Changes to an antibody Fv against ThiS

The target is the thiamine biosynthesis protein ThiS from Succinivibrionaceae.

Target sequence: MKIFFNGEELEVDNGLSLAQFIKDRGLTPDGTACAVDENIIPKATWSDFKLEENMHLDVFTLVAGG

Starting Fv, numbered sequentially along each chain: VH: QVQLVESGGGVVRPGRSLRLSCAASGFTFSKTLMNWVRQAPGKGLEWVAYILGNLNLEYYRDSVKGRFTISRDDSKNTLYLQMNSLRTEDTAVYYCARTYFEKTEGGIIIYGMDVWGLGTTVTVSS VL: DIVMTQSPLSLSVTPGEPASISCRSSQSPLESDSSLELDWYLQKPGHSPQLLIYLISNPASGVPDRFSGSGSGTEYTLKISRVEAEDVGVYYCMQDDYNPWTFGQGTKLEIK

A model of the two together, with the target as the first chain:
């Protein structure tokens, strides 16, 4: 299935979880924040969150305010 | 100014229902993660549920699953908690709280629950 | 569920002296990183909780410099370098890495 990862098209397996996607990209969950269709997805929910066709996934560095 | 105001608490018998409301102002409600947190008399804080904005994603603590429903009406800037089949152990002050985040050039800041309401009291007794 | 265990549960401090509150998780982070997303809250007598520290070590807006947080793995610490009368209340740690989100049981700080 097709998703948009940081604005670019990417093919992923159907039913892929956000947690598995982050792992597959070699990113550490600590220090990472994810948004799907401009909504921050809590890290606690990544393993239950299934990616769907045409979702816009953005991955950010989790930073401190100061 | 950012503000959250809970209402709808009361005294009810076990097995009955209540609906709590949380009116929000001073921020973009539709882009926030909203929480219910409760505190039984003389006890600590206990997280109950959250709901995520546009995706309508909800998560509940196990002890309230199937009985409580969190919801939101973004046109009214209002968060709800429908509490069915109430039990005496649900007796608590119920707070609504937002989880705030901020997008910056360097990434995302997640501040945790930075704004809380004053709470509304639910008493479940025979 | 991740259990967050605070120590001590109660603490009486002379004004101007330091205080330290620990928070221990029942599980290590399971992924590649060694730290929880951990926050600290203060509930002053008769008030709603307020955010004190977010993401282990970052003061919330308006929080005095005397509050600091640290930790990794299963052990996290809130320190108050010089306790003031206004610091009286109950301190809670909270993790939001794993559902359900869980608080510690609270540490009551009093002035001696």
């Amino acid at each position: 299935m097709k998703i948009f990862f940081n604005g670019e098209e990417l093919e992923v397996d159907n039913g892929l979880s956000l947690a598995q996607f982050i792992k597959d990209r070699g990113l550490t969950p600590d220090g990472t924040a994810c948004a799907v269709d401009e909504n921050i997805i809590p890290k606690a929910t990544w393993s239950d969150f299934k990616l769907e066709e045409n979702m816009h996934l953005d991955v950010f560095t989790l930073v401190a305010g100061g | 100014q950012v503000q959250l105001v809970e209402s709808g608490g009361g005294v009810v018998r076990p097995g009955r229902s209540l609906r709590l409301s949380c009116a929000a102002s001073g921020f973009t409600f539709s882009k926030t993660l909203m929480n219910w947190v409760r505190q039984a008399p003389g006890k600590g804080l206990e997280w109950v549920a959250y709901i995520l904005g546009n995706l309508n994603l909800e998560y509940y603590r196990d002890s309230v699953k199937g009985r409580f429903t969190i919801s939101r009406d973004d046109s009214k800037n209002t968060l709800y908690l429908q509490m069915n089949s109430l039990r005496t152990e649900d007796t608590a002050v119920y707070y609504c709280a937002r989880t705030y985040f901020e997008k910056t050039e360097g990434g995302i800041i997640i501040y945790g629950m930075d704004v809380w309401g004053l709470g509304t009291t639910v008493t479940v007794s025979s | 569920d991740i259990v967050m265990t605070q120590s001590p549960l109660s603490l009486s401090v002379t004004p101007g002296e330091p205080a330290s509150i620990s928070c221990r998780s029942s599980q290590s982070p399971l992924e590649s990183d060694s730290s929880l997303e951990l926050d600290w809250y203060l509930q002053k007598p008769g008030h709603s909780p307020q955010l004190l520290i977010y993401l282990i070590s970052n003061p919330a807006s308006g929080v005095p410099d005397r509050f600091s947080g640290s930790g990794s793995g299963t052990e996290y610490t809130l320190k108050i370098s010089r306790v003031e009368a206004e610091d009286v209340g109950v301190y809670y740690c909270m993790q939001d890495d794993y559902n359900p989100w869980t608080f510690g049981q609270g540490t009551k700080l009093e002035i001696k």

All structures and shifts in binding here come from a computational assessment of predicted interfaces, not from measurement.

Round 1. The predicted effect of VH I110L with VL D33N is that binding gets stronger. VH Ile110 in CDR-H3 rests against target Leu62, whereas leucine only grazes it, and VL Leu55 also loses its contact with that residue. VL position 33 sheds a negative charge but has no lasting contact before or after. The contacts do not explain the gain, and neither change can be credited alone. Both enter the parent sequence.

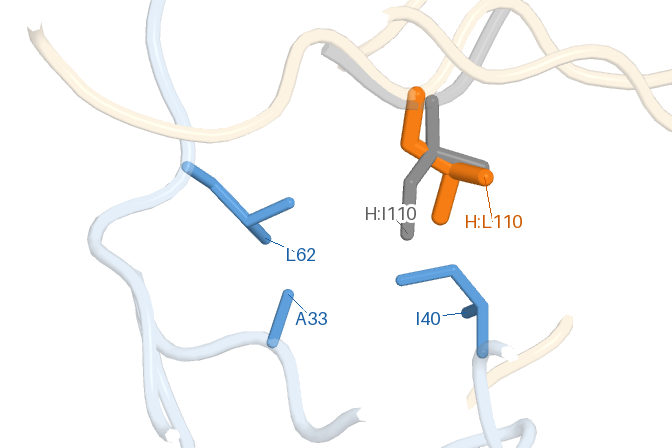
VH I110L near target Ala33, Ile40 and Leu62, with the old side chain gray, the new one orange and target residues blue. Here and below, any dashes link polar atoms that lie close in one sampled model; the discussion ignores those that don't recur across predictions.

Round 2. Introducing VH I108A and VH I109T is predicted to raise binding. In CDR-H3, Ala108 gives up isoleucine's contacts with target Ala33 and Ile40, but still touches target Phe60 and pairs its backbone with target Thr61 and Val63. VH Thr109 trades nonpolar contact with target Val63 and Ala64 for hydrogen bonds to the target backbone at Val63 and Gly65, which plausibly suits a small polar neighbor. Elsewhere, VH Phe101 reaches target Phe60, VH Leu33 meets target Ile40, and VH Tyr59 meets target Thr45. Both changes are kept.

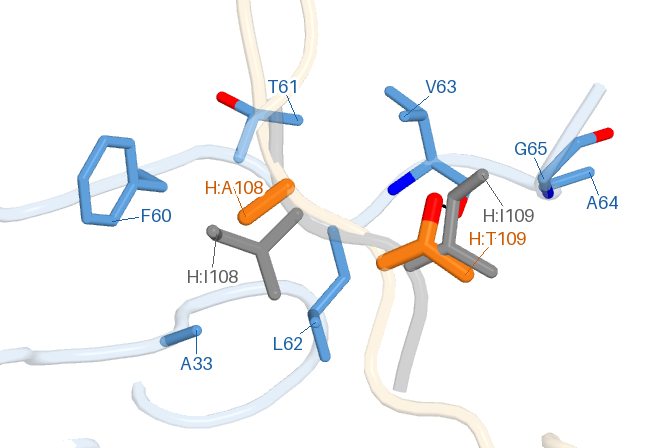
VH I108A and I109T with target Ala33 and the stretch from Phe60 to Gly65.

Round 3. Assuming the binder acquires VH Y59R and VL D96N, the complex is expected to be far less stable. In the parent sequence, VH Tyr59 in CDR-H2 lies against target Thr45, and VL Asp96 in CDR-L3 brushes target Ala44. The variant cannot be placed reliably on the target, so its contacts are unknown. Losing the aromatic ring may matter, but the two effects cannot be separated. Neither change is kept.

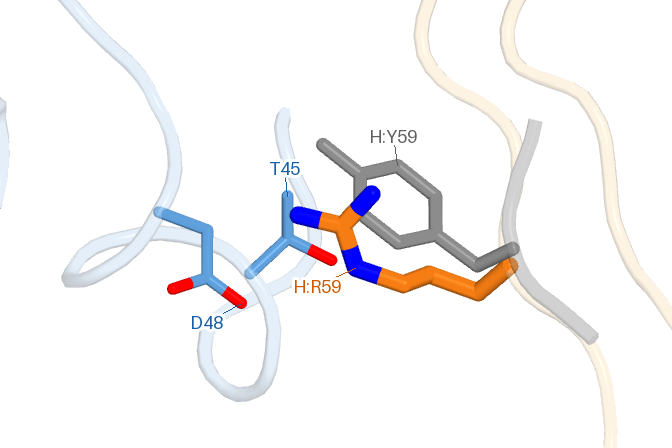
VH Y59R near target Thr45 and Asp48, with the variant overlaid on the pose of the parent sequence.

Round 4. The predicted affinity conferred by VH G53R and VH T109F trails that of the parent sequence by a wide margin. In CDR-H2, Gly53 and Asn54 both had backbone hydrogen bonds to target Asn39, and these vanish, perhaps because arginine disfavors a loop shape that glycine allows. VH Phe109 covers target Val63, Ala64 and Gly65 but lacks threonine's hydrogen bonds. Either loss could be responsible, and the pair is dropped.

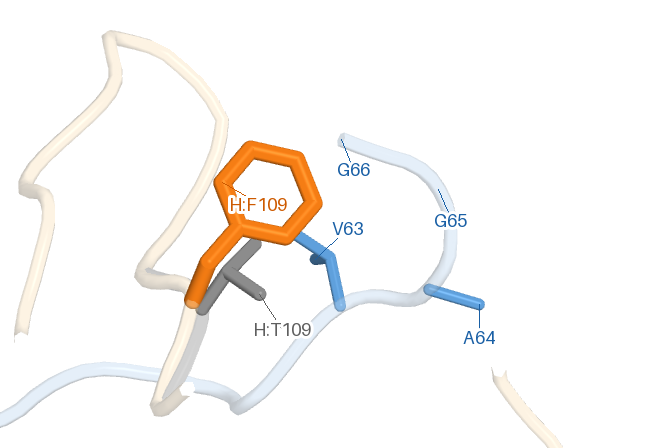
VH T109F beside target Val63, Ala64, Gly65 and Gly66.

Round 5. The expected effect of VH F101Y is that binding gets weaker. This CDR-H3 phenylalanine spans target Ile40 and Phe60, while tyrosine holds only the former. VH Leu33 also loses target Ile40, and VH Thr109 its hydrogen bond to target Gly65. New contacts, including a hydrogen bond from VH Tyr59 to target Asp48, do not compensate. The hydroxyl seems poorly suited to this hydrophobic patch, and phenylalanine stays.

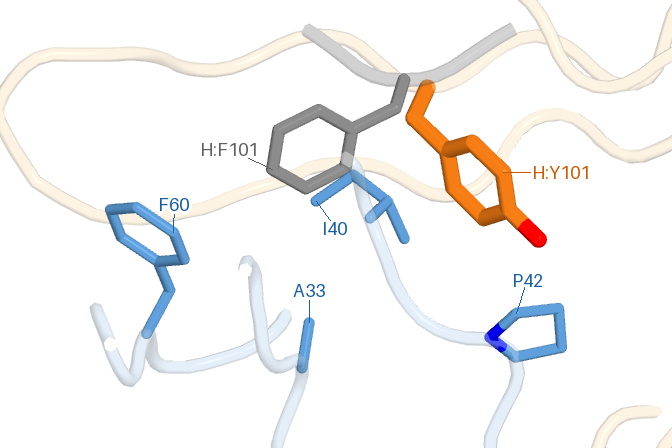
VH F101Y among target Ala33, Ile40, Pro42 and Phe60.

Round 6. Introducing VH L110W and VL N58M is predicted to lower binding sharply. VH Leu110 only skims target Ile40 and Leu62. Tryptophan presses against target Ile40 and Pro42 while VH Leu33 loses its contact with the former, which suggests crowding. VL Met58 in CDR-L2 touches target Ala64 as asparagine did. Both changes are discarded.

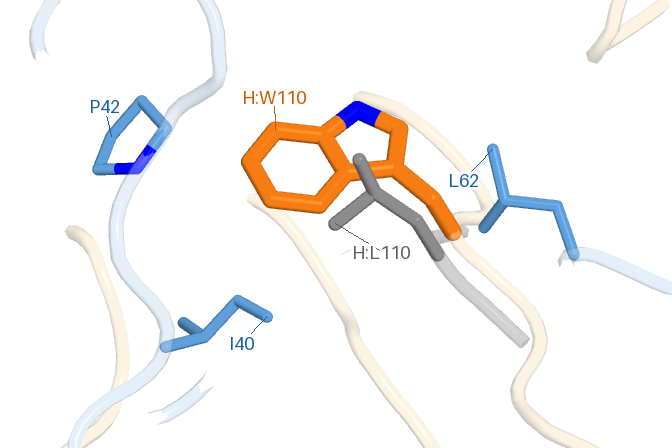
VH L110W with target Ile40, Pro42 and Leu62.

Round 7. Assuming the binder acquires VL D96T, the modelled complex is more stable. Threonine, like aspartate, makes only glancing contact with target Ala44, and the one new interaction is on the other chain, a hydrogen bond from VH Tyr59 to target Asp48. Removing a charge may help CDR-L3 settle, but the local contacts offer no explanation. The change joins the parent sequence.

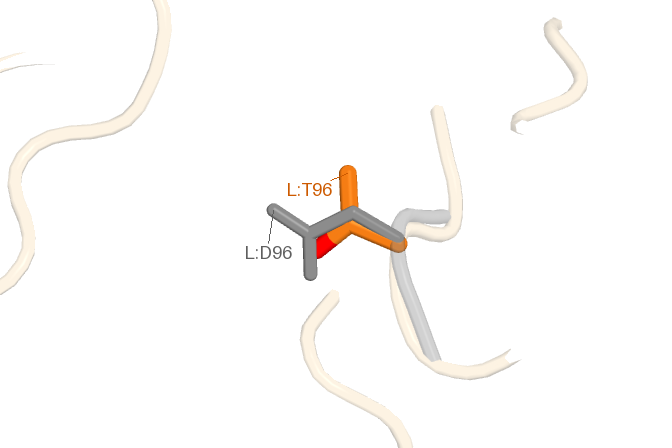
VL D96T, with no target residue close enough to be drawn.

Round 8. The computed affinity conferred by VH S30N and VL N99V trails that of the parent sequence. VH position 30 in CDR-H1 hardly reaches target Asn39 in either form. VL Val99 in CDR-L3 still touches target Ala44 but cannot make asparagine's hydrogen bond to its backbone, a plausible cause of the decline. The bond between VH Tyr59 and target Asp48 goes too. Neither change is retained.

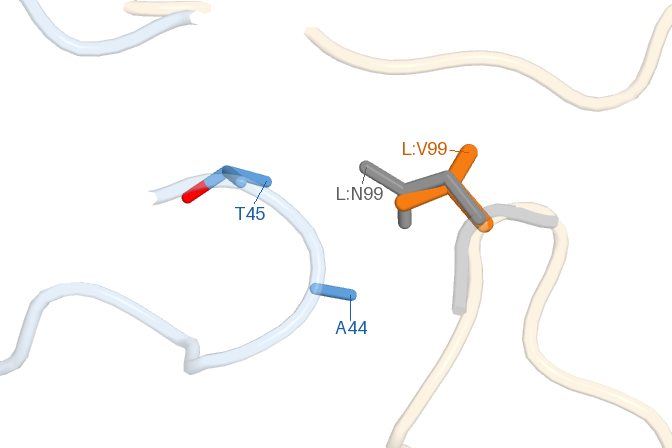
VL N99V beside target Ala44 and Thr45.

Round 9. The predicted effect of VH A108I, restoring the starting residue, is that binding gets weaker. Isoleucine regains target Ala33 and Ile40 and keeps the backbone pairing, but VH Phe101 loses target Phe60 and VH Tyr59 no longer lies against target Thr45. This reversal shows that alanine is favored in its own right, possibly because it leaves room for the VH Phe101 ring. Alanine stays.

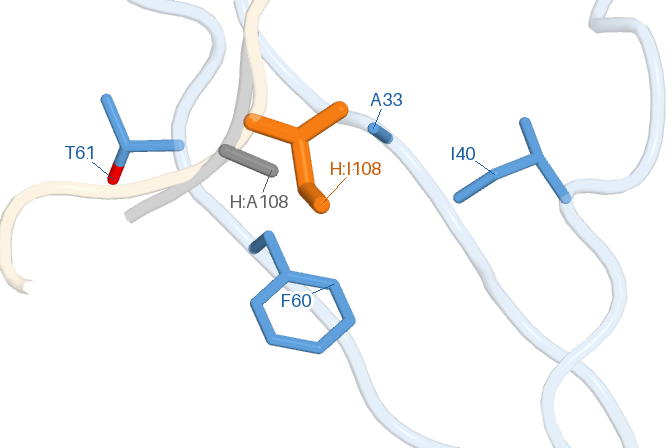
VH A108I with target Ala33, Ile40, Phe60 and Thr61.

Round 10. Introducing VL L55Y is expected to leave binding about the same. The CDR-L2 tyrosine preserves leucine's contact with target Leu62 and adds hydrogen bonds to target Asp30 and the backbone of target Gly31, while VH Tyr59 loses its bond to target Asp48. The gains may merely offset that loss and the cost of displacing water. The parent sequence is unchanged.

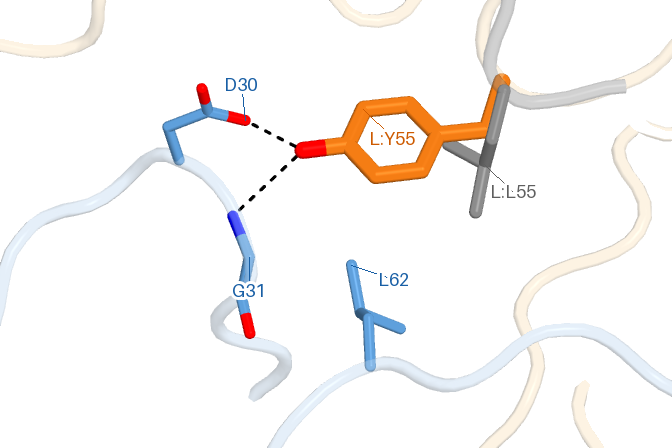
VL L55Y near target Asp30, Gly31 and Leu62.

Round 11. Assuming the binder acquires VL P59R, the complex is predicted to be about as stable as before. Neither residue at this CDR-L2 position makes a persistent contact with the target, so the added charge probably faces solvent. The change is not adopted.

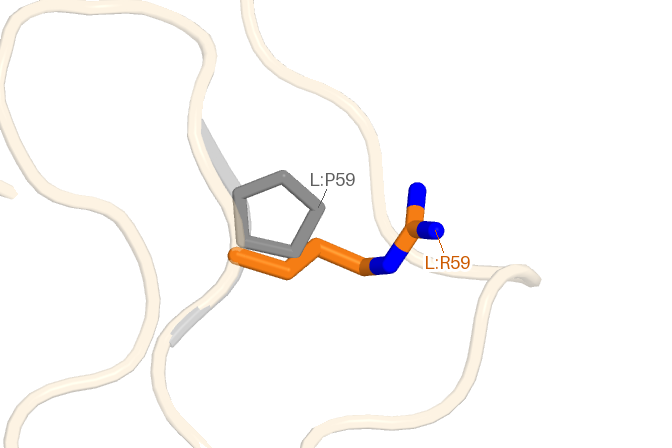
VL P59R, with no target residue near enough to show.

Round 12. The modelled affinity conferred by VH A108L and VL Y54N falls far below that of the parent sequence. Like isoleucine, VH Leu108 reaches target Ala33 and Ile40 while VH Phe101 loses target Phe60. VL Asn54, in the framework, retains a hydrogen bond to target Gly65 and adds contact with target Ala64. CDR-H3 appears to shift, as VH Leu110 replaces VH Thr109 in bonding to the backbone of target Val63. Bulk at VH position 108 probably contributes to the loss, and both changes are dropped.

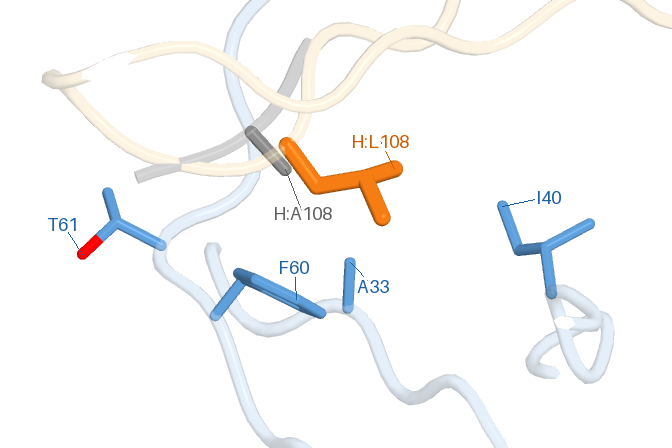
VH A108L with target Ala33, Ile40, Phe60 and Thr61.

Round 13. The computed effect of VH L110W alone is that binding gets weaker. Leucine's faint touch on target Leu62 again gives way to contact with target Ile40 and Pro42. The added contacts do not explain the decline, though the large ring may fit only with strain. The steeper fall in round 6 hints that VL N58M also costs something, but the parent sequence differed there. Leucine stays.

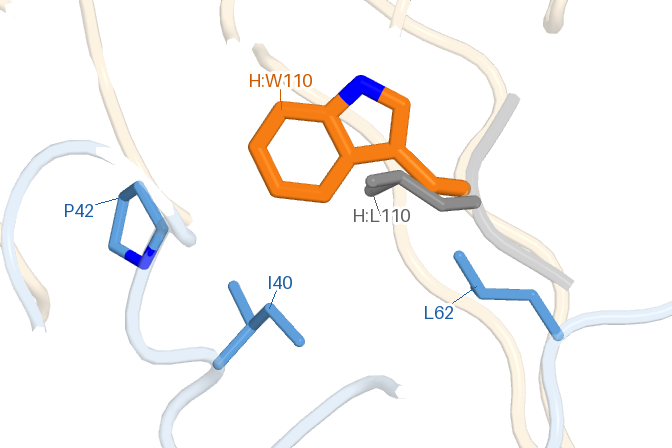
VH L110W beside target Ile40, Pro42 and Leu62.

Round 14. Introducing VL S35K and VL Y54L is predicted to lower binding. In CDR-L1, Lys35 keeps serine's backbone hydrogen bond to target Asp30. VL Leu54 touches target Ala64 but forfeits tyrosine's bond to target Gly65, and VH Thr109 loses its hold on target Val63 and Gly65. New backbone bonds from VH Leu110 and a salt bridge from VH Lys103 to target Asp58 do not make up for this. Together with round 12, the result suggests that VL Tyr54 helps position the target's tail along CDR-H3. Neither change is kept.

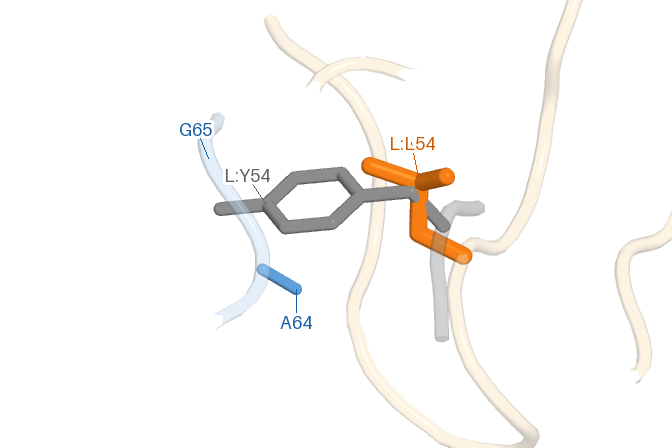
VL Y54L next to target Ala64 and Gly65.

Round 15. Assuming the binder acquires VH F101V and VH T109R, the complex is expected to be much less stable. VH Val101 touches target Ile40 but seems too short to reach target Phe60. VH Arg109 lies along target Val63 and Gly65 and bonds to the target backbone at Ala64 instead of Val63, while VH Tyr111 loses target Gly65. Either change could account for the fall, and both are discarded.

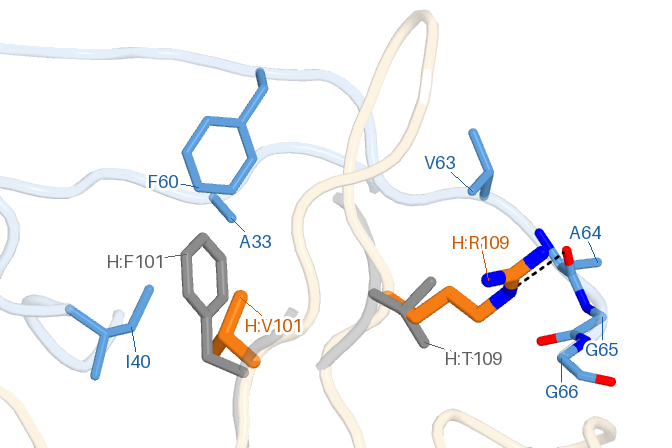
VH T109R and F101V with target Ala33, Ile40, Phe60 and Val63 through Gly66.

Round 16. The predicted affinity conferred by VL N99L trails that of the parent sequence. Leucine touches target Ala44 and Thr45, but the hydrogen bond to the target Ala44 backbone disappears, as does the one from VH Tyr59 to target Asp48. This echoes valine in round 8 and suggests that nonpolar contact cannot replace the amide here. Asparagine stays.

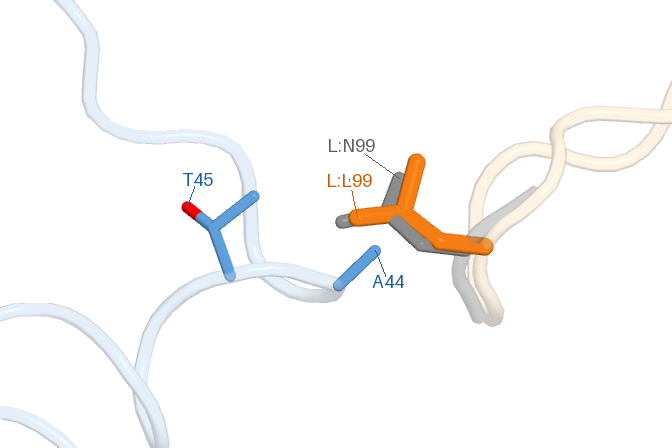
VL N99L beside target Ala44 and Thr45.

The best design is the parent sequence from round 7, carrying VH I108A, I109T and I110L with VL D33N and D96T. It is predicted to bind far better than the starting Fv, and its interface is modelled with confidence.

Final sequence: VH: QVQLVESGGGVVRPGRSLRLSCAASGFTFSKTLMNWVRQAPGKGLEWVAYILGNLNLEYYRDSVKGRFTISRDDSKNTLYLQMNSLRTEDTAVYYCARTYFEKTEGGATLYGMDVWGLGTTVTVSS VL: DIVMTQSPLSLSVTPGEPASISCRSSQSPLESNSSLELDWYLQKPGHSPQLLIYLISNPASGVPDRFSGSGSGTEYTLKISRVEAEDVGVYYCMQTDYNPWTFGQGTKLEIK

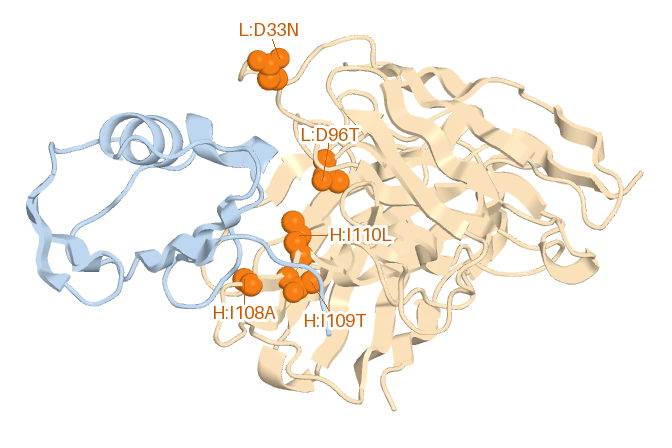
The final complex, with the target pale blue, the binder pale orange and side chains that differ from the start as orange spheres.

The predictions favor a binder whose CDR-H3 covers target Ile40 and Phe60 and follows the target backbone from Thr61 to Gly65. In VH, that means phenylalanine at 101, a small alanine at 108 and a moderate aliphatic residue at 110. Small, polar threonine at VH 109 and tyrosine at VL 54 also appear favored, though these positions change only alongside others. VL Asn99 supplies a preferred amide for the backbone of target Ala44.

Around them, the model places VH Leu33, VH Tyr50 and VL Trp101 on target Pro42, VL Glu37 and Asp97 in salt bridges with target Lys43, and CDR-H2 against target Asn39, Thr45, Asp48 and Phe49. The predictions argue against extra bulk at VH 108 or 110, a hydroxyl on the VH 101 ring and nonpolar residues at VL 99. With less certainty, they also disfavor arginine at VH 53 or 59 and large side chains at VH 109.